# Editing a minibinder against a transglutaminase-like domain-containing protein

Target sequence: MKFSVSGALSYEVRSAATFILNIHALRTPAQAVLEETFSVDPYCKSEELSSYGENRYVRFEVTKPAYLNINYHAVIDTSFKQTAGDLLTDIPVIQLDTKVLPYFFPSRYCQSDKLFRFAHNKFGKITNAFEKVMALTDWIHDNVEYLSGSTTSQTSAYDTVTEQAGVCRDFAHLGIALCRALDIPARYFTGYAYQLNPPDFHACFEAFIGHDWVIFDATKLVPLNGLVKIATGRDAADAAIATIFGDVNCTFISASCQLADTSFEPFYYDSNNPYGLTYL

Starting binder: MRHVIEVNLAEVDDVISFFDVLGEIMKARGLTPREQIAVRRQLRRLIDELGISDAEGRLDLIRAWIKEEGFPVEEDSSSVGRIYFYVPKN

In silico complex, binder last:
Amino acid sequence: MKFSVSGALSYEVRSAATFILNIHALRTPAQAVLEETFSVDPYCKSEELSSYGENRYVRFEVTKPAYLNINYHAVIDTSFKQTAGDLLTDIPVIQLDTKVLPYFFPSRYCQSDKLFRFAHNKFGKITNAFEKVMALTDWIHDNVEYLSGSTTSQTSAYDTVTEQAGVCRDFAHLGIALCRALDIPARYFTGYAYQLNPPDFHACFEAFIGHDWVIFDATKLVPLNGLVKIATGRDAADAAIATIFGDVNCTFISASCQLADTSFEPFYYDSNNPYGLTYL
Amino acid sequence: MRHVIEVNLAEVDDVISFFDVLGEIMKARGLTPREQIAVRRQLRRLIDELGISDAEGRLDLIRAWIKEEGFPVEEDSSSVGRIYFYVPKN
């Protein structure tokens, strides 16, 4: 399935500054970048610091005050698969690959150690791992108010579960923290999202069940098969859209995702026909 | 017509379960989502500032909040390990 994605960022740069961006679509076997353009105006020489399959960091320096405009465009071909929920089971810890192990542990925005008793009291008796992650995802959707402007870059899963307000990032962090409290590895991801209204960058999470990274979104704002992955990490600390060193004010950020194919059949989870969605 | 909210003291031993009890009372009183968020932030700040670390101290915050708001909430704490709040619909 092909999508046309774009990101536009604008800044008032008040003195010399260094930018590290993570807005480029991830390159994986399941996600091919067919076309891609990136520009910084006024011109700054940029460099990409990453290998295939890694988060794509693009770095540049602005040496004097400027009004900076950044534009990214790409055409992305994504591939997904569905797996029956009864096959998406817990994985014994002894069988887990070393690359999965970091996604068990508490992190800056996902204090799973603080949520242990709550998670087990609410969800601990559910035996199937896919059903368990579906249940905690539905709990977040039903109990946390999606409220633009209600949180900050400091907000964590502990804040979200107690205050019960947030945006897509906060919903993802709470989902991750609850998964980890239940001994299910989970990771954060950012992306472009088809049919997100209003258009924006989006954040979701994945849970490692049935030997695969299964996609979840507690906001339920978009079809899961319309997601184009930008970055993954333990939480938002690993996947910041922009990290800036200097006296800089952000004046504009936007993202969009459009269908670049003839048709699209949206995928949402259905408790009556339980299939999990993964990148192929 | 009134809502009955059962509190199992063993289940509210952690801060998050305390906020679930608070949420049930606020819903029964008909507070809007925005009003509920404000109350949650206020009580969380008090827990942190006063160093409240146990279930009984947190329940005392709910009792004080009910009294300050003037809600006609009745409490039955005669059962061992359980407290009942009777909240009239508003």
């Amino acid at each position: 399935m092909k999508f046309s994605v774009s990101g536009a960022l604008s800044y008032e740069v008040r003195s010399a500054a260094t930018f590290i961006l993570n807005i480029h679509a991830l390159r994986t076997p399941a996600q091919a970048v067919l076309e891609e353009t990136f520009s910084v105006d006024p011109y700054c020489k940029s460099e990409e610091l990453s290998s295939y399959g890694e988060n794509r960091y693009v770095r540049f320096e602005v040496t004097k005050p400027a009004y900076l405009n950044i534009n990214y465009h790409a055409v992305i071909d994504t591939s997904f698969k569905q797996t029956a929920g009864d096959l998406l089971t817990d994985i014994p810890v002894i069988q887990l690959d070393t690359k999965v192990l970091p996604y068990f542990f508490p992190s800056r925005y996902c204090q799973s150690d603080k949520l242990f008793r709550f998670a087990h009291n609410k969800f601990g008796k559910i035996t199937n791992a896919f059903e368990k992650v579906m249940a905690l995802t539905d709990w977040i959707h039903d109990n946390v108010e999606y409220l633009s402007g209600s949180t900050t870059s400091q907000t964590s899963a502990y804040d979200t579960v107690t205050e019960q307000a947030g945006v897509c990032r906060d919903f993802a962090h709470l989902g991750i923290a609850l998964c980890r409290a239940l001994d299910i590895p989970a990771r954060y991801f950012t992306g472009y999202a088809y049919q997100l209204n209003p258009p924006d960058f989006h954040a979701c999470f994945e849970a490692f069940i049935g030997h695969d990274w299964v996609i979840f979104d507690a906001t339920k704002l978009v079809p899961l098969n319309g997601l184009v992955k930008i970055a993954t990490g333990r939480d938002a600390a690993d996947a910041a859209i922009a990290t800036i060193f200097g006296d800089v004010n952000c004046t504009f950020i936007s993202a969009s995702c459009q269908l670049a194919d003839t048709s699209f059949e949206p995928f949402y989870y259905d408790s009556n026909n339980p299939y999990g969605l993964t990148y192929l | 017509m009134r809502h009955v909210i059962e509190v199992n003291l063993a289940e509210v031993d952690d801060v998050i379960s305390f906020f679930d009890v608070l949420g049930e009372i606020m819903k029964a009183r008909g507070l809007t989502p925005r009003e509920q968020i404000a109350v949650r932030r206020q009580l969380r700040r008090l827990i942190d500032e006063l160093g409240i670390s146990d279930a009984e101290g947190r329940l005392d915050l709910i009792r004080a909040w009910i009294k300050e708001e003037g809600f006609p909430v009745e409490e039955d704490s005669s059962s061992v390990g359980r407290i009942y709040f009777y909240v009239p619909k508003n």

All structures and binding effects described here are computed, not measured.

## 1. What do I16→L, F19→E, R34→Y and I37→L do to the starting design?

In binder helix 1, I16 rests against target L115, F118 and V161, and F19 against T162. In helix 2, R34 meets target L147 and I37 meets A165.

The mutant ranks worse, so the starting design remains the reference. Its placement is too uncertain to reveal contacts. Swapping a nonpolar ring for a charge at 19 may be costly, but no edit is isolated.

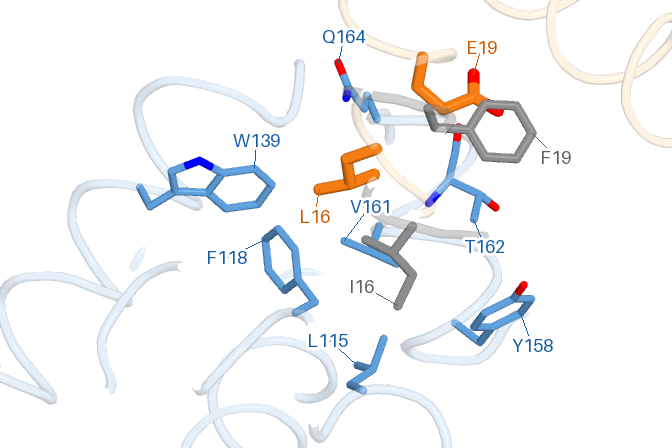
I16→L and F19→E near target L115, F118, V161 and T162, with old side chains gray, new ones orange and target residues blue. Dashes in these pictures mark polar contacts in a single prediction; the text counts only contacts that most of the models share.

## 2. Does the charge reversal E11→K matter?

Binder E11 lies in a loop without lasting target contact.

Computed binding is essentially unchanged, and the reference stays. K11 also makes no lasting contact, which probably explains the indifference.

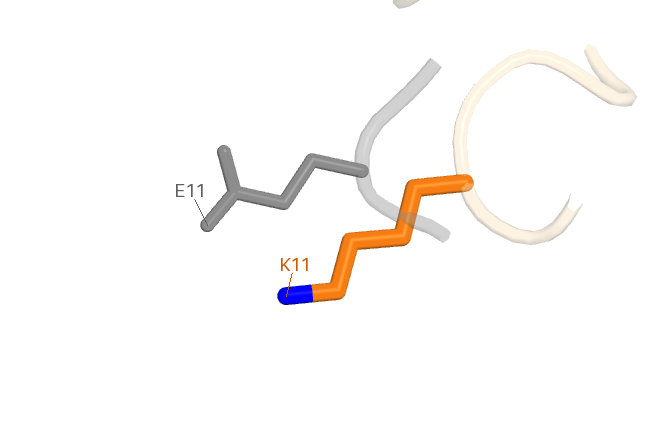
E11→K, with no target residue near enough to draw.

## 3. How do V15→T and D20→A fare?

In binder helix 1, V15 grazes target Y158, while D20 brushes F118, K122, W139 and Q164.

The mutant ranks about level with the reference and is not kept. T15 grazes target Y158 and T162, and A20 loses touch. The contacts exchanged seem too light to matter.

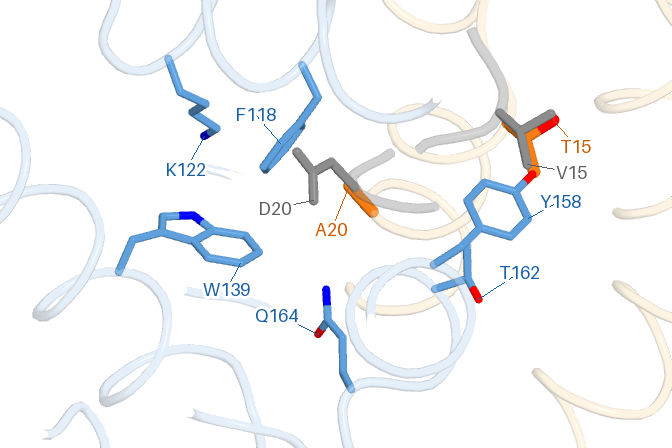
V15→T and D20→A near target F118, K122, Y158 and Q164.

## 4. What follows from V15→H, I16→M, P33→R and R40→D?

Binder V15 skims target Y158, I16 occupies the L115/F118/V161 patch, and P33 meets E145. Binder R40, in helix 2, lies along target E163 and Q164, hydrogen-bonding to Q164 and the T162 backbone.

This mutant ranks far worse and is dropped. No reliable binding mode emerges. An aspartate beside target E163 could be repelled, though the other edits may share the blame.

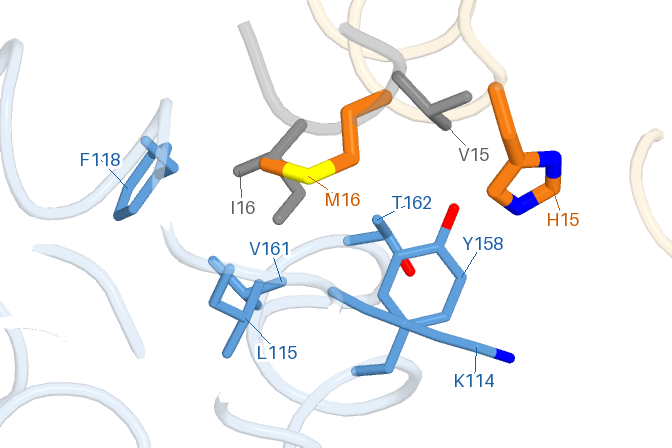
V15→H and I16→M near target L115, F118, Y158 and V161.

## 5. What does R58→F change?

Binder R58 sits in helix 3 and has no persistent target contact.

Computed binding goes up, and the mutant becomes the reference. F58 makes no persistent contact either. Elsewhere, binder D14 gains a salt bridge and S17 a hydrogen bond to target R117, while I37 replaces P33 against target E145. The effect appears indirect, perhaps through how the binder's helices settle.

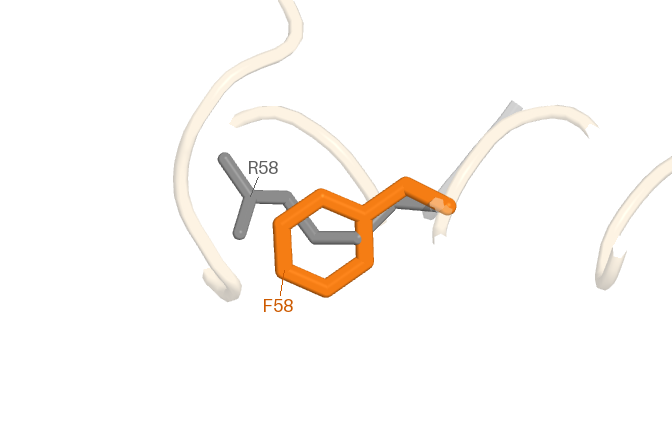
R58→F, with no target residue within drawing range.

## 6. What happens with D13→Q?

Binder loop residue D13 forms a salt bridge with target R117.

The mutant is expected to be a weaker binder and is set aside. Q13 still touches R117 and hydrogen-bonds to it through the backbone, but binder S17 loses its bond there. Neutral contact apparently cannot replace the charge pair.

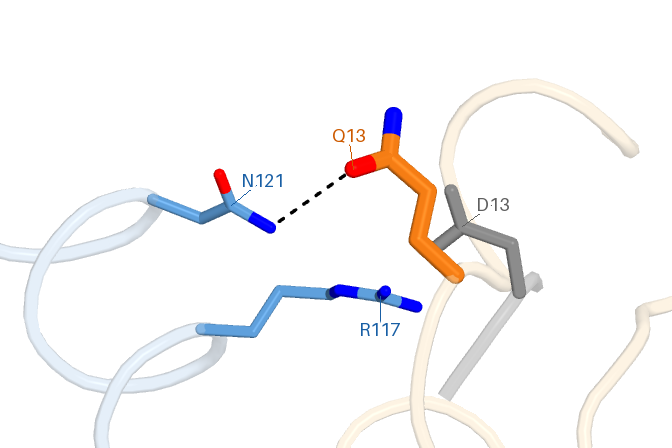
D13→Q near target R117 and N121, with the old binder laid onto the new pose.

## 7. What is the effect of I37→R?

Binder I37 nestles against target E145 and A165.

Computed binding drops sharply, so I37 stays. R37 forms a salt bridge with E145 but leaves A165. Binder D14 and S17 lose their bonds to target R117, and R34 comes off L147. This spot probably suits compact nonpolar packing better than a long, charged chain.

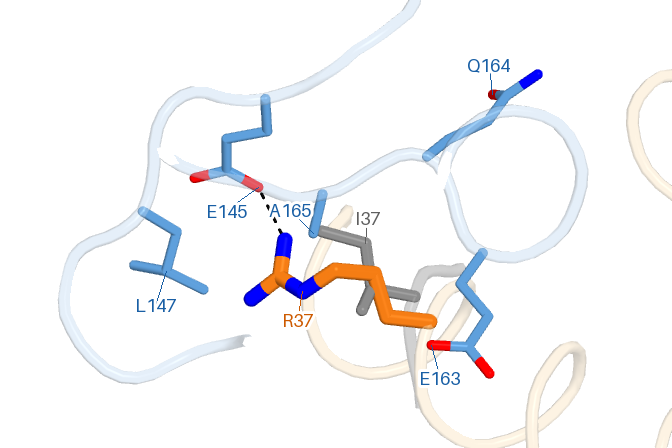
I37→R near target E145, L147 and A165.

## 8. Where do R34→H and R41→Q lead?

In helix 2, binder R34 leans on target L147. Binder R41 makes a salt bridge with target E163 and a hydrogen bond to the S150 backbone.

The pair ranks worse and is discarded. H34 only brushes L147, and Q41 hydrogen-bonds to E163 without reaching S150. The binder shifts, and its D14 and S17 release target R117. Lost reach and charge are plausible causes.

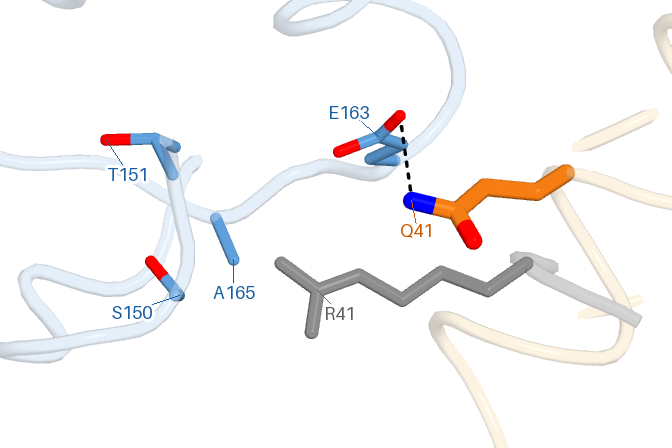
R41→Q near target S150, T151 and E163.

## 9. What comes of E11→S, D14→N, V15→A and R34→Y?

Binder E11 now skims target R117, with which D14 forms a salt bridge. V15 grazes target Y158 and T162, and R34 meets L147.

A much weaker binder is predicted, and the reference holds. Y34 contacts target L147 and S150 and hydrogen-bonds to the S148 backbone, while A15 still grazes Y158. However, binder S11, D13, N14 and S17 all lose their links to R117, which likely outweighs the tyrosine's gains.

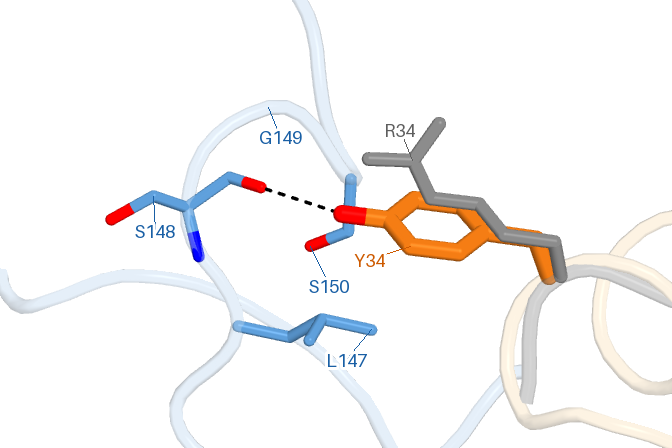
R34→Y near target L147, S148 and S150, with the old binder superimposed on the new pose.

## 10. How does R40→K compare?

Binder R40 lies along target E163 and Q164, hydrogen-bonding to Q164 and the T162 backbone.

Computed binding goes down, and the edit is not kept. K40 retains the Q164 bond, but its backbone partner becomes E163 and it no longer lies against Q164. Binder D14 and S17 also release target R117. Charge alone seems insufficient, and arginine's broad, flat tip may fit better.

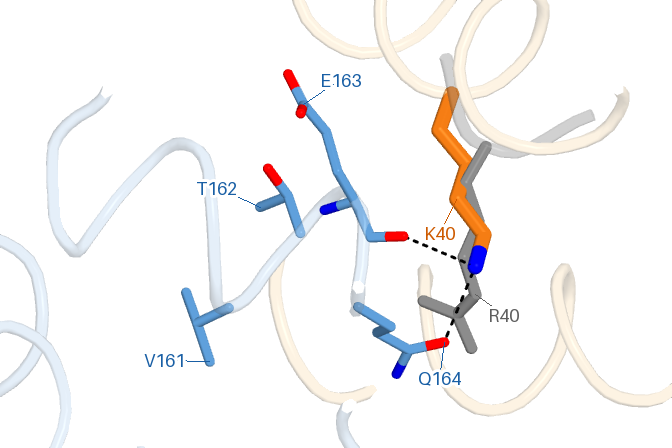
R40→K near target T162, E163 and Q164.

## 11. What do F19→L and R40→Q do together?

Binder F19 covers target T162, and R40 spans the stretch from T162 to Q164.

The mutant ranks far below the reference, which stays. It has no dependable placement on the target. Shrinking both side chains may leave this stretch poorly covered.

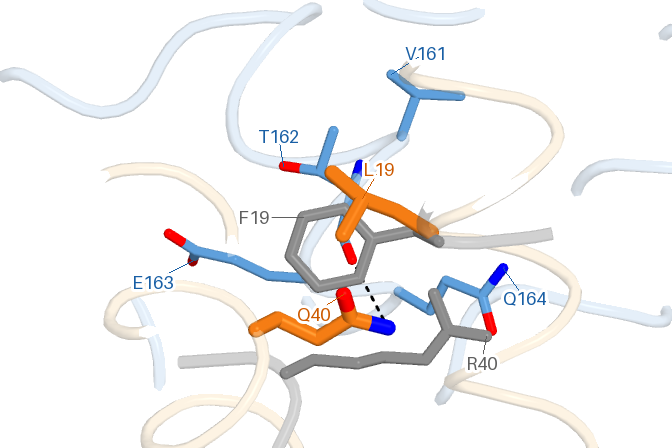
F19→L and R40→Q near target T162, E163 and Q164.

## 12. What results from V15→E and Q36→R?

Binder V15 lightly touches target Y158 and T162. Q36, in helix 2, has no stable target partner.

The mutant ranks better and becomes the reference. E15 lies against Y158 and hydrogen-bonds to it, while R36 finds no stable partner. Binder R44 gains packing with target D159 and E163 but loses its T162 hydrogen bond. Glutamate's reach to the tyrosine is a likely benefit, though the edits are not tested separately.

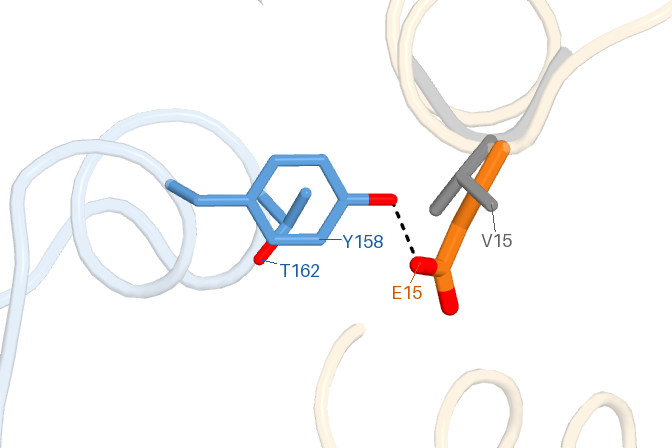
V15→E near target Y158 and T162.

## 13. How do S17→D, R29→L, I37→L and R40→F perform?

In helix 1, binder S17 now only grazes target R117, and R29 has no regular contact. I37 meets target E145, Q164 and A165, while R40 lies along E163 and Q164 and hydrogen-bonds to Q164 and the T162 backbone.

This mutant is expected to be a stronger binder, and all four edits enter the reference. D17 forms a salt bridge with R117, and L29 stays clear of the target. L37 fits against E163 and A165, and F40 covers E163 and Q164. The new charge pair and nonpolar packing may together offset R40's lost hydrogen bonds.

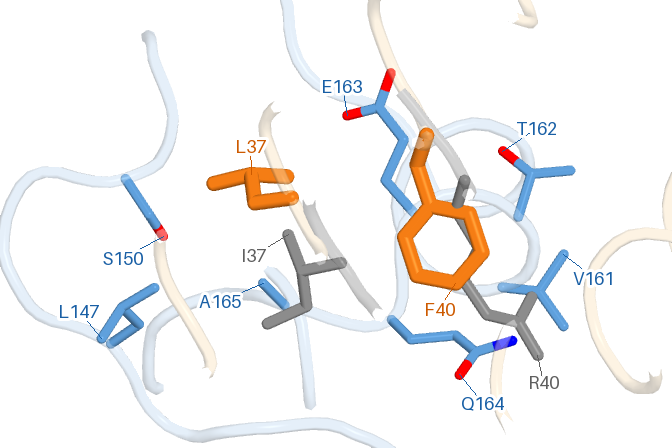
I37→L and R40→F near target E163, Q164 and A165.

## 14. What happens with E15→R, F19→M, R36→I and F40→Y?

Binder E15 hydrogen-bonds to target Y158, and F19 covers T162 while its backbone bonds to Q164. R36 now has a salt bridge with target E145, and F40 lies over E163 and Q164.

Computed binding falls steeply, and the edits are dropped. R15 touches Y158 without a hydrogen bond, M19 hardly reaches T162, I36 loses E145, and Y40 keeps only E163. These losses probably add up.

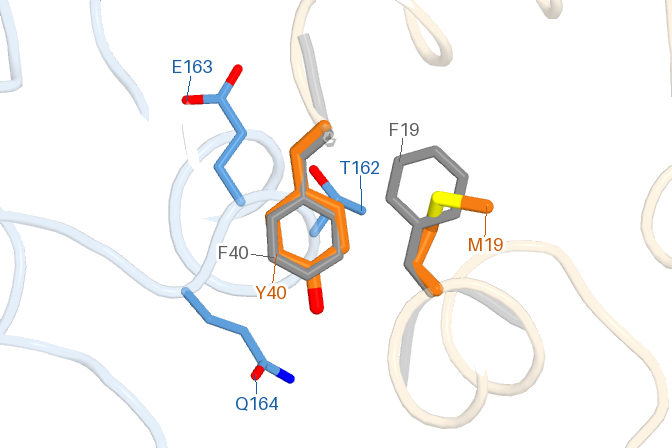
F19→M and F40→Y near target T162, E163 and Q164.

## 15. What do F19→A, D20→K, K27→N and R41→N bring?

Binder F19 contacts target T162 and Q164, D20 forms a salt bridge with K122, and K27 in helix 1 has no lasting partner. R41 bonds to target E163 and the S150 backbone.

The mutant ranks far worse, leaving the reference unchanged. A19 keeps both contacts and N27 remains unengaged. But K20 puts a positive charge beside K122, and N41 merely brushes E163. Losing these salt bridges is a likely cause.

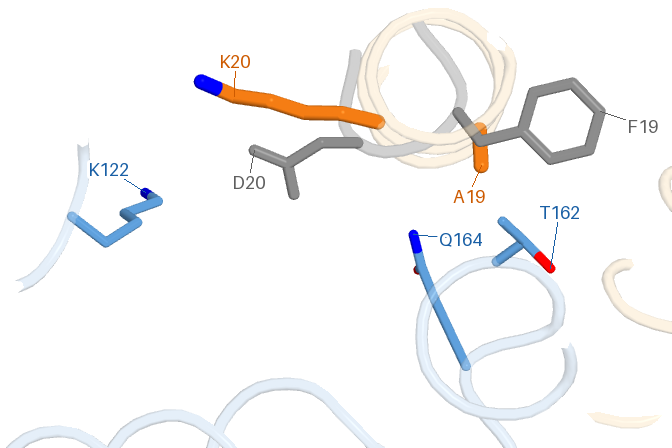
F19→A and D20→K near target K122, T162 and Q164.

## What this target wants

The best design is mutant 13, which carries V15→E, S17→D, R29→L, Q36→R, I37→L, R40→F and R58→F. It ranks far better than the start, and its interface is predicted with confidence.

Final binder: MRHVIEVNLAEVDDEIDFFDVLGEIMKALGLTPRERLAVFRQLRRLIDELGISDAEGFLDLIRAWIKEEGFPVEEDSSSVGRIYFYVPKN

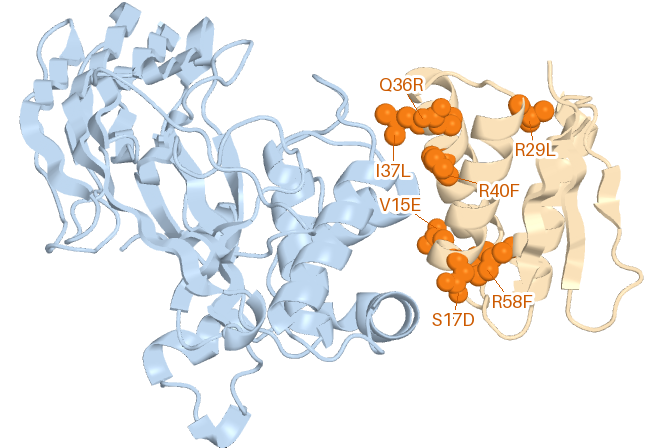
The final complex, with the target pale blue, the binder pale orange and side chains that differ from the start as orange spheres.

Around binder helix 1, the predictions favor acidic side chains: D13, D14 and D17 near target R117, D20 facing K122, and E15 hydrogen-bonding to Y158. Among them, nonpolar I16 sits against target F118, Y158 and V161, and F19 covers T162.

On binder helix 2, they favor long basic side chains: R36 for target E145, R41 for E163 and the S150 backbone, R44 for D159 and E163, and R34 for the S148 backbone. Nonpolar P33 meets target E145 and L147, while L37 and F40 cover E163 through A165. F58 seems to help indirectly.

Single edits argue against neutralizing binder D13, or placing arginine at 37 or lysine at 40. Combined edits suggest, less firmly, avoiding a neutral residue at 14, a positive charge at 20 and shorter, uncharged side chains at 41.